Researcher: The target is a bacterial HEPN domain-containing protein: MDDPKIELVQSWLTKARNDLGSARRLASDPEPYLDIAIYHCQQAAEKALKEFLVYHDIEFEKNHNLSILVDLCKGIEPSFQLFDDAAATLTPYATGYRYPNEFFEPNPDEQEVKEAIQLAQQIFDFIRDHLPEAARPRIK

The starting minibinder is: MEKVNLSDEEIQWLADQIEYLPFDMIKNSEVYQEKDGDVTIYQIELRGGYWLFKAYDDGSPPSMRYQDR

This is the structural model for those sequences.
Amino acid sequence: MDDPKIELVQSWLTKARNDLGSARRLASDPEPYLDIAIYHCQQAAEKALKEFLVYHDIEFEKNHNLSILVDLCKGIEPSFQLFDDAAATLTPYATGYRYPNEFFEPNPDEQEVKEAIQLAQQIFDFIRDHLPEAARPRIK
Amino acid sequence: MEKVNLSDEEIQWLADQIEYLPFDMIKNSEVYQEKDGDVTIYQIELRGGYWLFKAYDDGSPPSMRYQDR
Repeated sequence: MDDPKIELVQSWLTKARNDLGSARRLASDPEPYLDIAIYHCQQAAEKALKEFLVYHDIEFEKNHNLSILVDLCKGIEPSFQLFDDAAATLTPYATGYRYPNEFFEPNPDEQEVKEAIQLAQQIFDFIRDHLPEAARPRIK
Repeated sequence: MEKVNLSDEEIQWLADQIEYLPFDMIKNSEVYQEKDGDVTIYQIELRGGYWLFKAYDDGSPPSMRYQDR
């Protein structure tokens, strides 16, 4: 792969897919880690949104606010407005369970995590499908 | 902009800020820097394009983008 941008986008979308996989495993374990799982949902969406912006040479701030990132993506692809509510839902999960000091936050319940996984997967799939095959995560 | 030779500490700091550009990739790249008032701008050259990273003295969030040539 000779294009460093395409390599970086593909690599970080792979890490976003790994965040989703981690969220599912952490949520479905007999002793679930719901706080960590829901954090990974936000991380997956954040990575995917930022990589769409990287691919399109769009400037973005270092932040975790998914609504800001979705708004920037709309400048390229207006149908990103479908994710306004998902971005608002997922954004708090970045700060409610900070590394490694989030032990005093109330845990999310199983329903919240299930919804978060669904929303993050939808954002990831949309972005993957709007990028060239070379920028997509490799098929396992 | 002036070509700079960054220390490993500075390279690690950039990698932590950008999150999308590994340490080794920055270390093996030509890096240019300009301080313009309250803004320090880093340009990190890759094959086919470059990263621009802007750090602000006033505590504003840094911003970044990749640019194709």

Modeller: All the structures and changes in binding here are computed, not measured.

Researcher: Binder M25, in the second helix, rests on target L8. Does M25V make the binder less sticky?

Modeller: No, it is predicted to be equally sticky, so the starting design remains the template. The shorter valine makes no steady target contact, suggesting that this touch on L8 is dispensable.

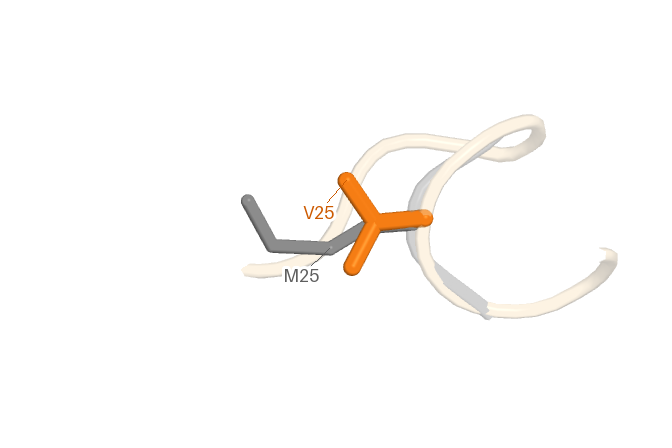
M25V, with no target residue near enough to draw; close-ups show old side chains in gray, new ones in orange and target residues in blue. In every panel, a dashed line is a polar contact in that particular model; some don't hold up in repeat predictions, and the text doesn't count them.

Researcher: Binder loop residue R47 forms a salt bridge with target D2 and touches P4. Is binding worse after R47P?

Modeller: No, predicted binding is about the same, and the template stays. Proline loses the bridge and only grazes P4, so that charge pair probably contributes little.

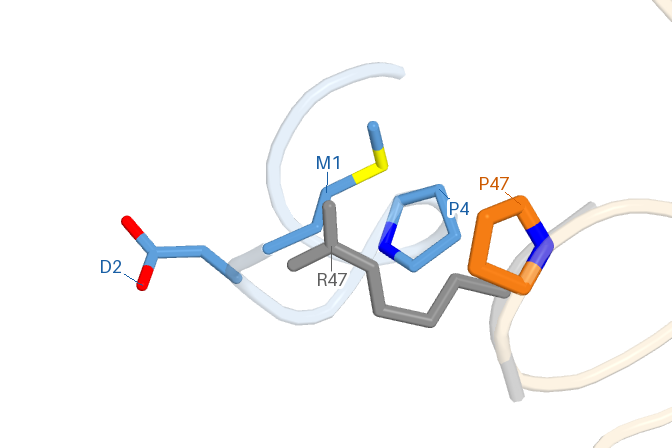
R47P beside target M1, D2 and P4.

Researcher: On the binder's strands, K54 makes a salt bridge with target E59, and R65 lies against it. Should K54Y+R65K keep, gain or lose binding?

Modeller: It is likely to keep it, leaving the template unchanged. Y54 rests on E59, while K65 touches target D57 and E59. Packing may compensate for the missing bridge.

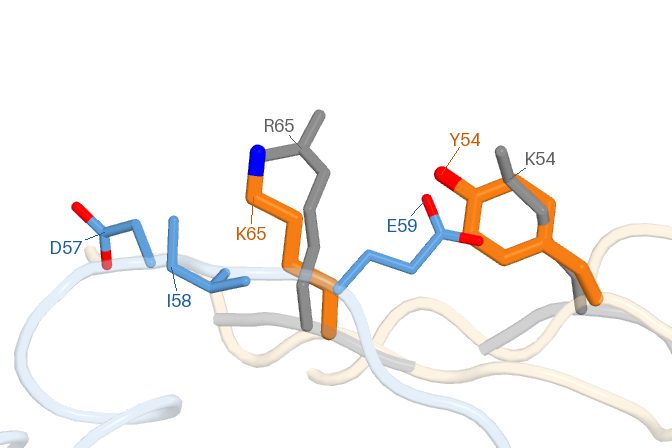
K54Y+R65K with target D57, I58 and E59.

Researcher: Q17, in the binder's first helix, just brushes target K62. Does Q17R+K54V, which also replaces the partner of E59, reduce stickiness?

Modeller: Yes, greatly in the prediction, so it is dropped. No reliable bound arrangement emerges. Valine may be too short to reach E59, or arginine may repel K62.

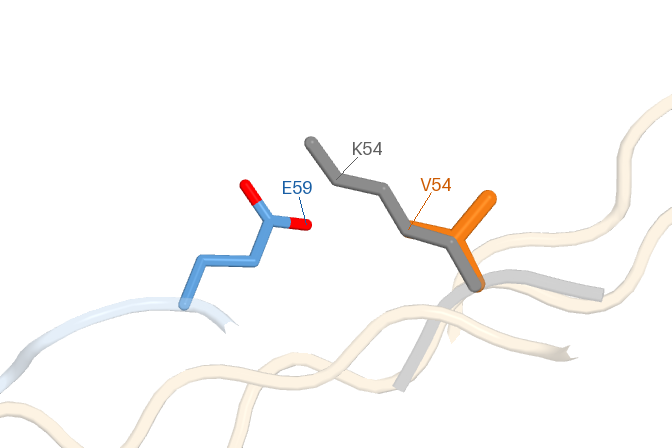
K54V near target E59, with the variant overlaid on the template's pose.

Researcher: In the binder's fourth strand, R65 touches target E59 and Y66 touches K5. Is R65L+Y66H a worse binder?

Modeller: No, it is predicted to bind better and becomes the template. L65 lies along target D57, I58 and E59, while H66 keeps K5 and adds a hydrogen bond to D57. Binder D68 gains a backbone hydrogen bond to D57, and binder E19 pairs with target K62. A closer fit around D57 may help, though neither edit can take sole credit.

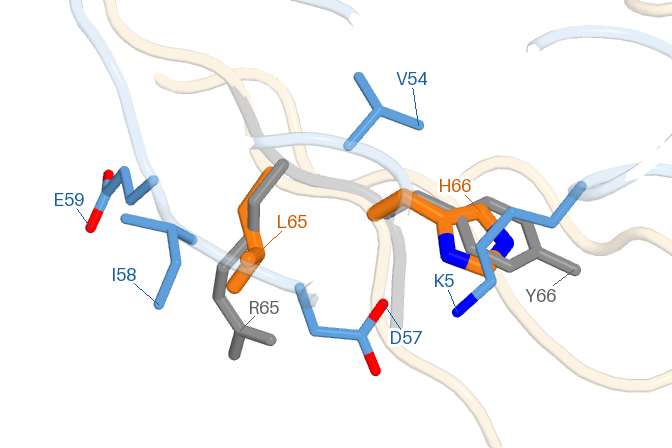
R65L+Y66H among target K5, V54, D57, I58 and E59.

Researcher: Binder loop residue P22 touches target L8. M64, in the fourth strand, bonds backbone to backbone with target F60 and packs against F60 and K62. What is expected of P22Y+M64V?

Modeller: A large loss of binding, so the template stands. There is no trustworthy pose to inspect. Valine may fill methionine's space poorly, or losing proline may loosen the loop.

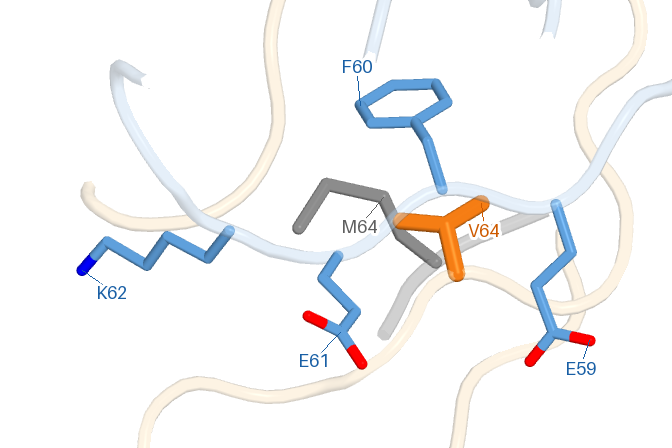
M64V near target F60 and K62, with the variant overlaid on the template's pose.

Researcher: Binder loop residue P62 rests on target K62, their backbones hydrogen-bonded, and H66 contacts target K5 and D57. Is P62Q+H66I less sticky?

Modeller: Yes, much less by prediction, and it is discarded. Its placement is uncertain. Isoleucine cannot make histidine's side-chain hydrogen bond, and glutamine lacks proline's rigidity, so either could matter.

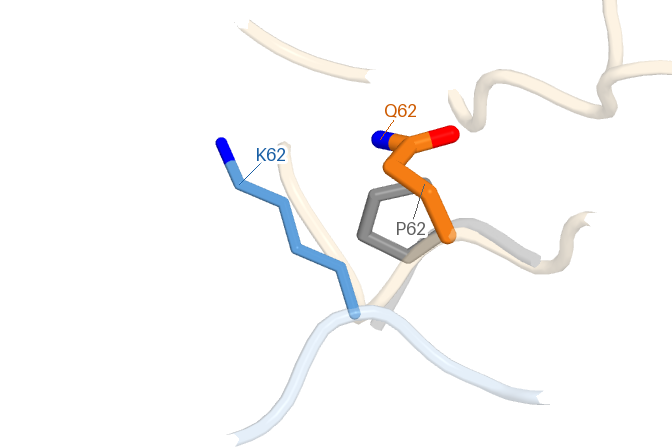
P62Q near target K62, with the variant overlaid on the template's pose.

Researcher: Binder loop residue Y20 has a backbone hydrogen bond to target W12 and lies against W12, K47 and K50. Does Y20M bind worse?

Modeller: No, it is predicted to bind far better and becomes the template. M20 keeps the hydrogen bond and nestles among target L8, W12, E51 and V54, while binder L21 gains contact with L8. Flexible methionine probably fits this largely nonpolar patch better than a rigid ring. The gain comes even though binder E19 loses its salt bridges.

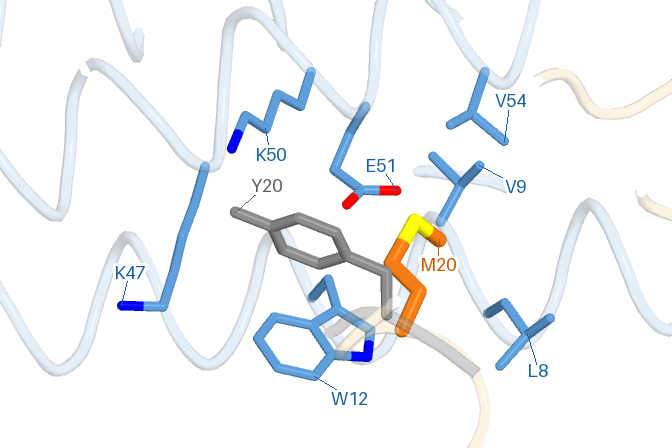
Y20M among target L8, W12, K47, K50, E51 and V54.

Researcher: Binder L21 now touches target L8, and L65 covers D57 through E59. Would L21K+L65I keep, gain or lose binding?

Modeller: It is likely to lose a great deal, and is set aside. With no dependable pose, I can only suggest that a charge suits L8 poorly, or that isoleucine's branching disturbs the strand's fit.

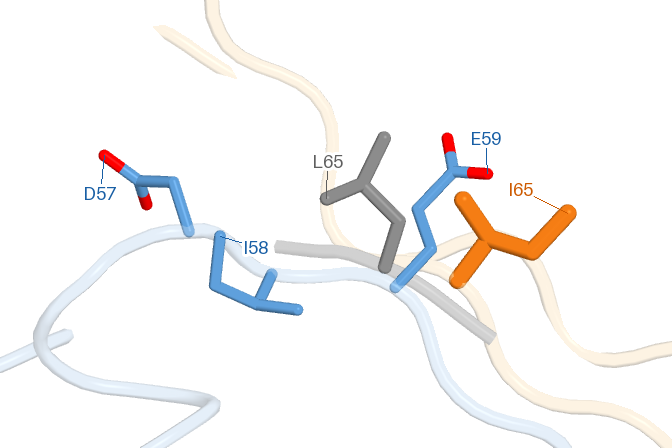
L21K+L65I, showing position 65 with target D57, I58 and E59.

Researcher: Binder P62 and M64 pair with the backbone at target K62 and F60. Does P62Q+M64H lessen stickiness?

Modeller: Yes, the predicted drop is large, so the template holds. Both backbone bonds survive, but H64 touches only F60, losing K62, and binder S63 slips off target E61. Backbone pairing alone seems insufficient.

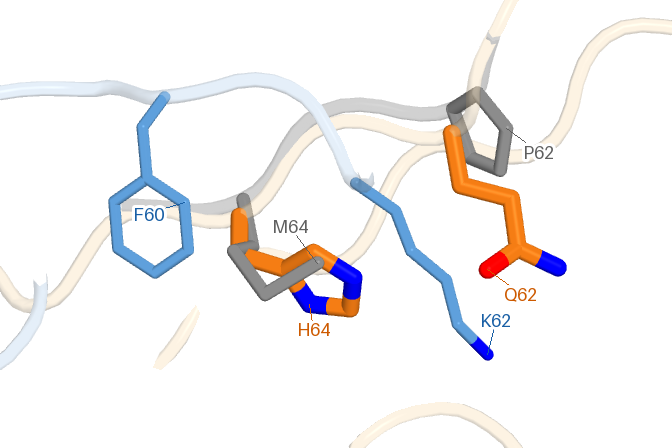
P62Q+M64H with target F60 and K62.

Researcher: Binder loop residue P61 leans on target E61. Is binding worse with P61A?

Modeller: No, it is modelled as about the same, and the template stays. Alanine still touches E61, so the ring appears unnecessary.

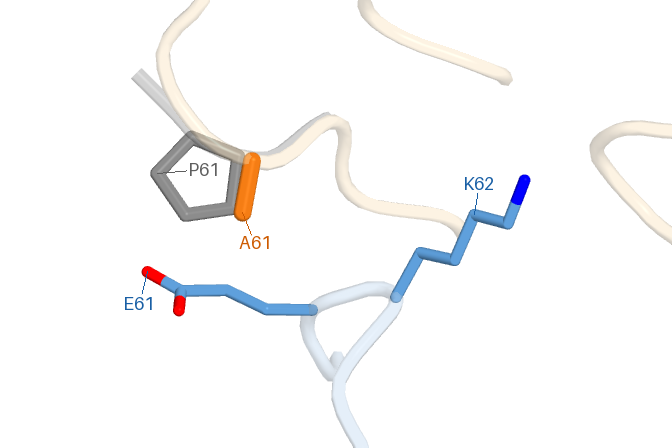
P61A beside target E61 and K62.

Researcher: Binder M25 touches target L8, while R47 hydrogen-bonds to the backbone of target M1 and D2 and rests on D2 and P4. What is the expectation for M25I+R47A?

Modeller: It is likely to lose binding and is not kept. I25 has no stable contact and A47 scarcely reaches P4. Binder L21 and L46 also lose target L8 and P4. Each position tolerated an edit earlier, so the losses may add up.

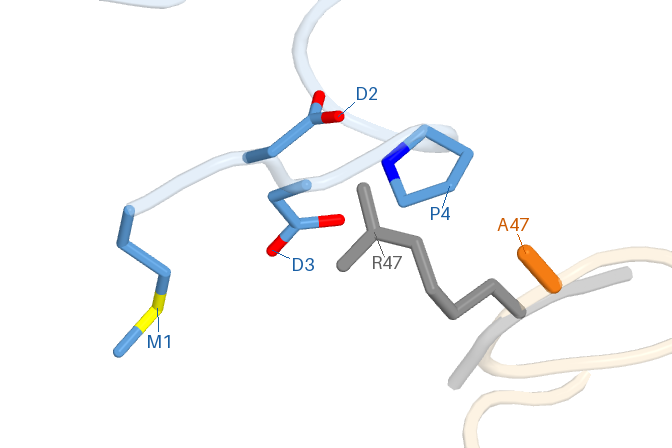
R47A near target M1, D2, D3 and P4.

Researcher: Does M64R alone, replacing the binder methionine against target F60 and K62, make it less sticky?

Modeller: Yes, far less in the prediction, so methionine stays. No convincing pose is found. Together with the valine and histidine variants, this suggests a need for a long, nonpolar side chain here.

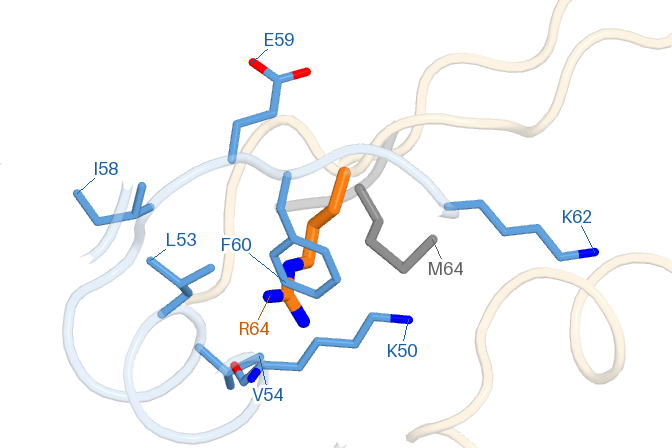
M64R near target V54, I58, F60 and K62, with the variant overlaid on the template's pose.

Researcher: Binder D68, in the fourth strand, has a salt bridge to target K5 and a backbone hydrogen bond to D57, despite sharing that residue's charge. Is D68P worse?

Modeller: Yes, it is predicted to bind worse and is rejected. Proline, lacking both charge and a backbone NH, merely touches D57. Losing both bonds probably outweighs any relief from repulsion, and contacts with target L8 and P4 also thin out.

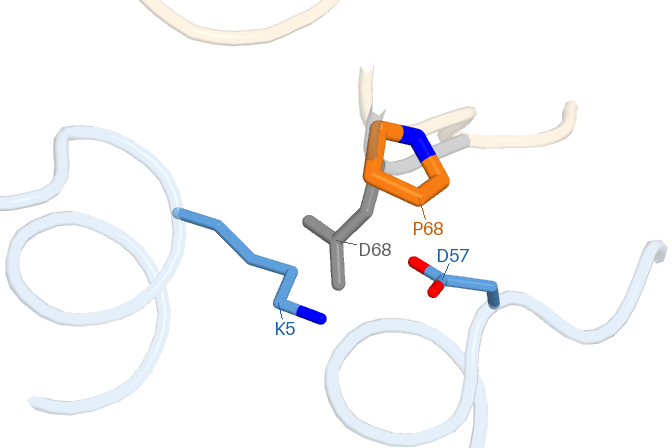
D68P with target K5 and D57.

Researcher: Back at binder P61, against target E61, should P61D keep, gain or lose binding?

Modeller: It is likely to keep it, and the template is unchanged. Aspartate puts a like charge near E61 at no evident cost, perhaps because water screens it.

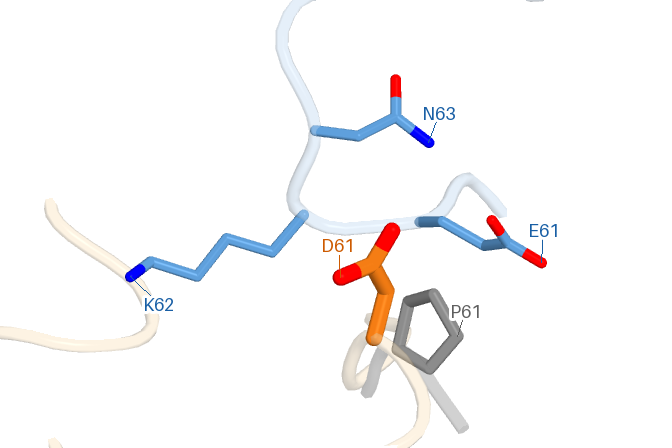
P61D near target E61, K62 and N63.

Researcher: Binder M20 sits among target L8, W12, E51 and V54, and K54 pairs with target E59. Is M20V+K54H less sticky?

Modeller: Yes, much less as computed, so it is dropped. V20 retains its other contacts but misses V54, H54 hardly reaches E59, and binder L21 leaves L8. Lost reach at either position could explain it.

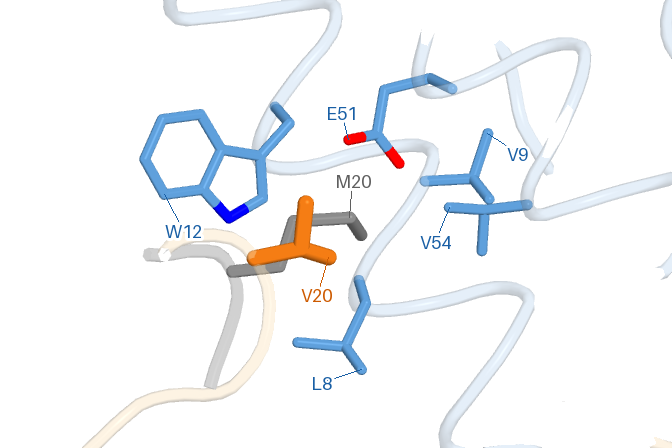
M20V with target L8, W12, E51 and V54.

Researcher: Q33, in the binder's first strand, has no lasting target contact, while L65 lies along target D57 through E59. Does Q33R+L65R bind worse?

Modeller: No, it is predicted to bind better and becomes the template. R65 touches the same residues as leucine and R33 stays clear of the target, so contacts do not explain the gain. Added positive charge may complement this acidic surface.

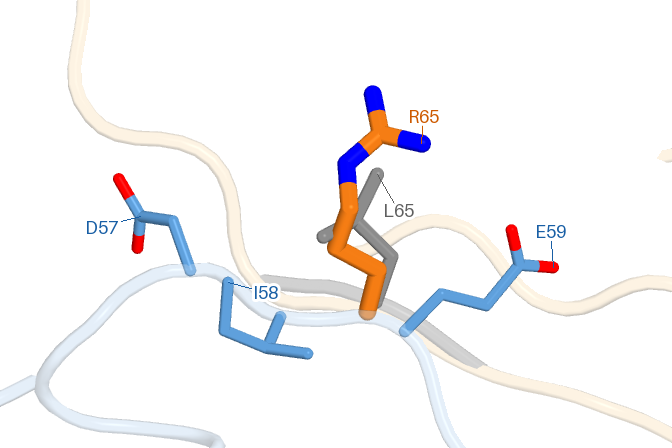
L65R with target D57, I58 and E59.

Researcher: Which design is best overall?

Modeller: That one, predicted to bind far better than the start. It carries Y20M+Q33R+Y66H, with position 65 back to arginine: MEKVNLSDEEIQWLADQIEMLPFDMIKNSEVYREKDGDVTIYQIELRGGYWLFKAYDDGSPPSMRHQDR

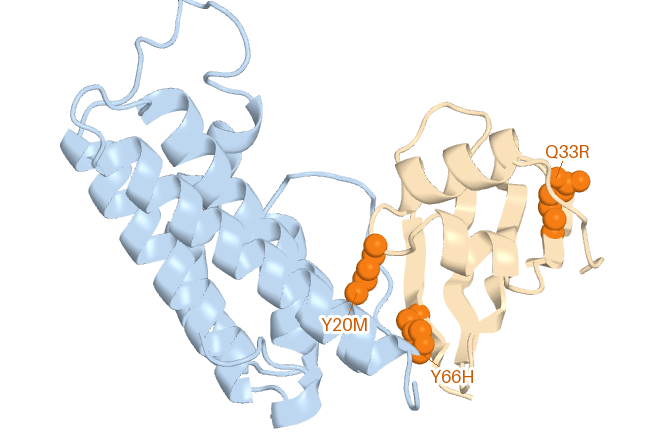
The final complex, with the target pale blue, the binder pale orange and side chains that differ from the start as orange spheres.

Researcher: What does this target want from a binder?

Modeller: The predictions favor a strand running along target D57 through K62, backbone paired, with methionine at binder position 64 against F60. They also favor a flexible, nonpolar side chain at binder position 20 that reaches both W12 and V54 on the target's helices, with L21 alongside on target L8.

Around those anchors, they favor binder D68 pairing with target K5 and, less certainly since these only changed alongside other edits, H66 bonding to D57, proline at 62, arginine or leucine at 65, and lysine or tyrosine at 54 reaching E59. Binder position 61 is tolerant.

The changes to avoid, by these predictions, are arginine at 64, proline at 68, stripping contacts from 25 and 47 together and, more tentatively, shorter side chains at 20, 54 or 64 or a charge at 21.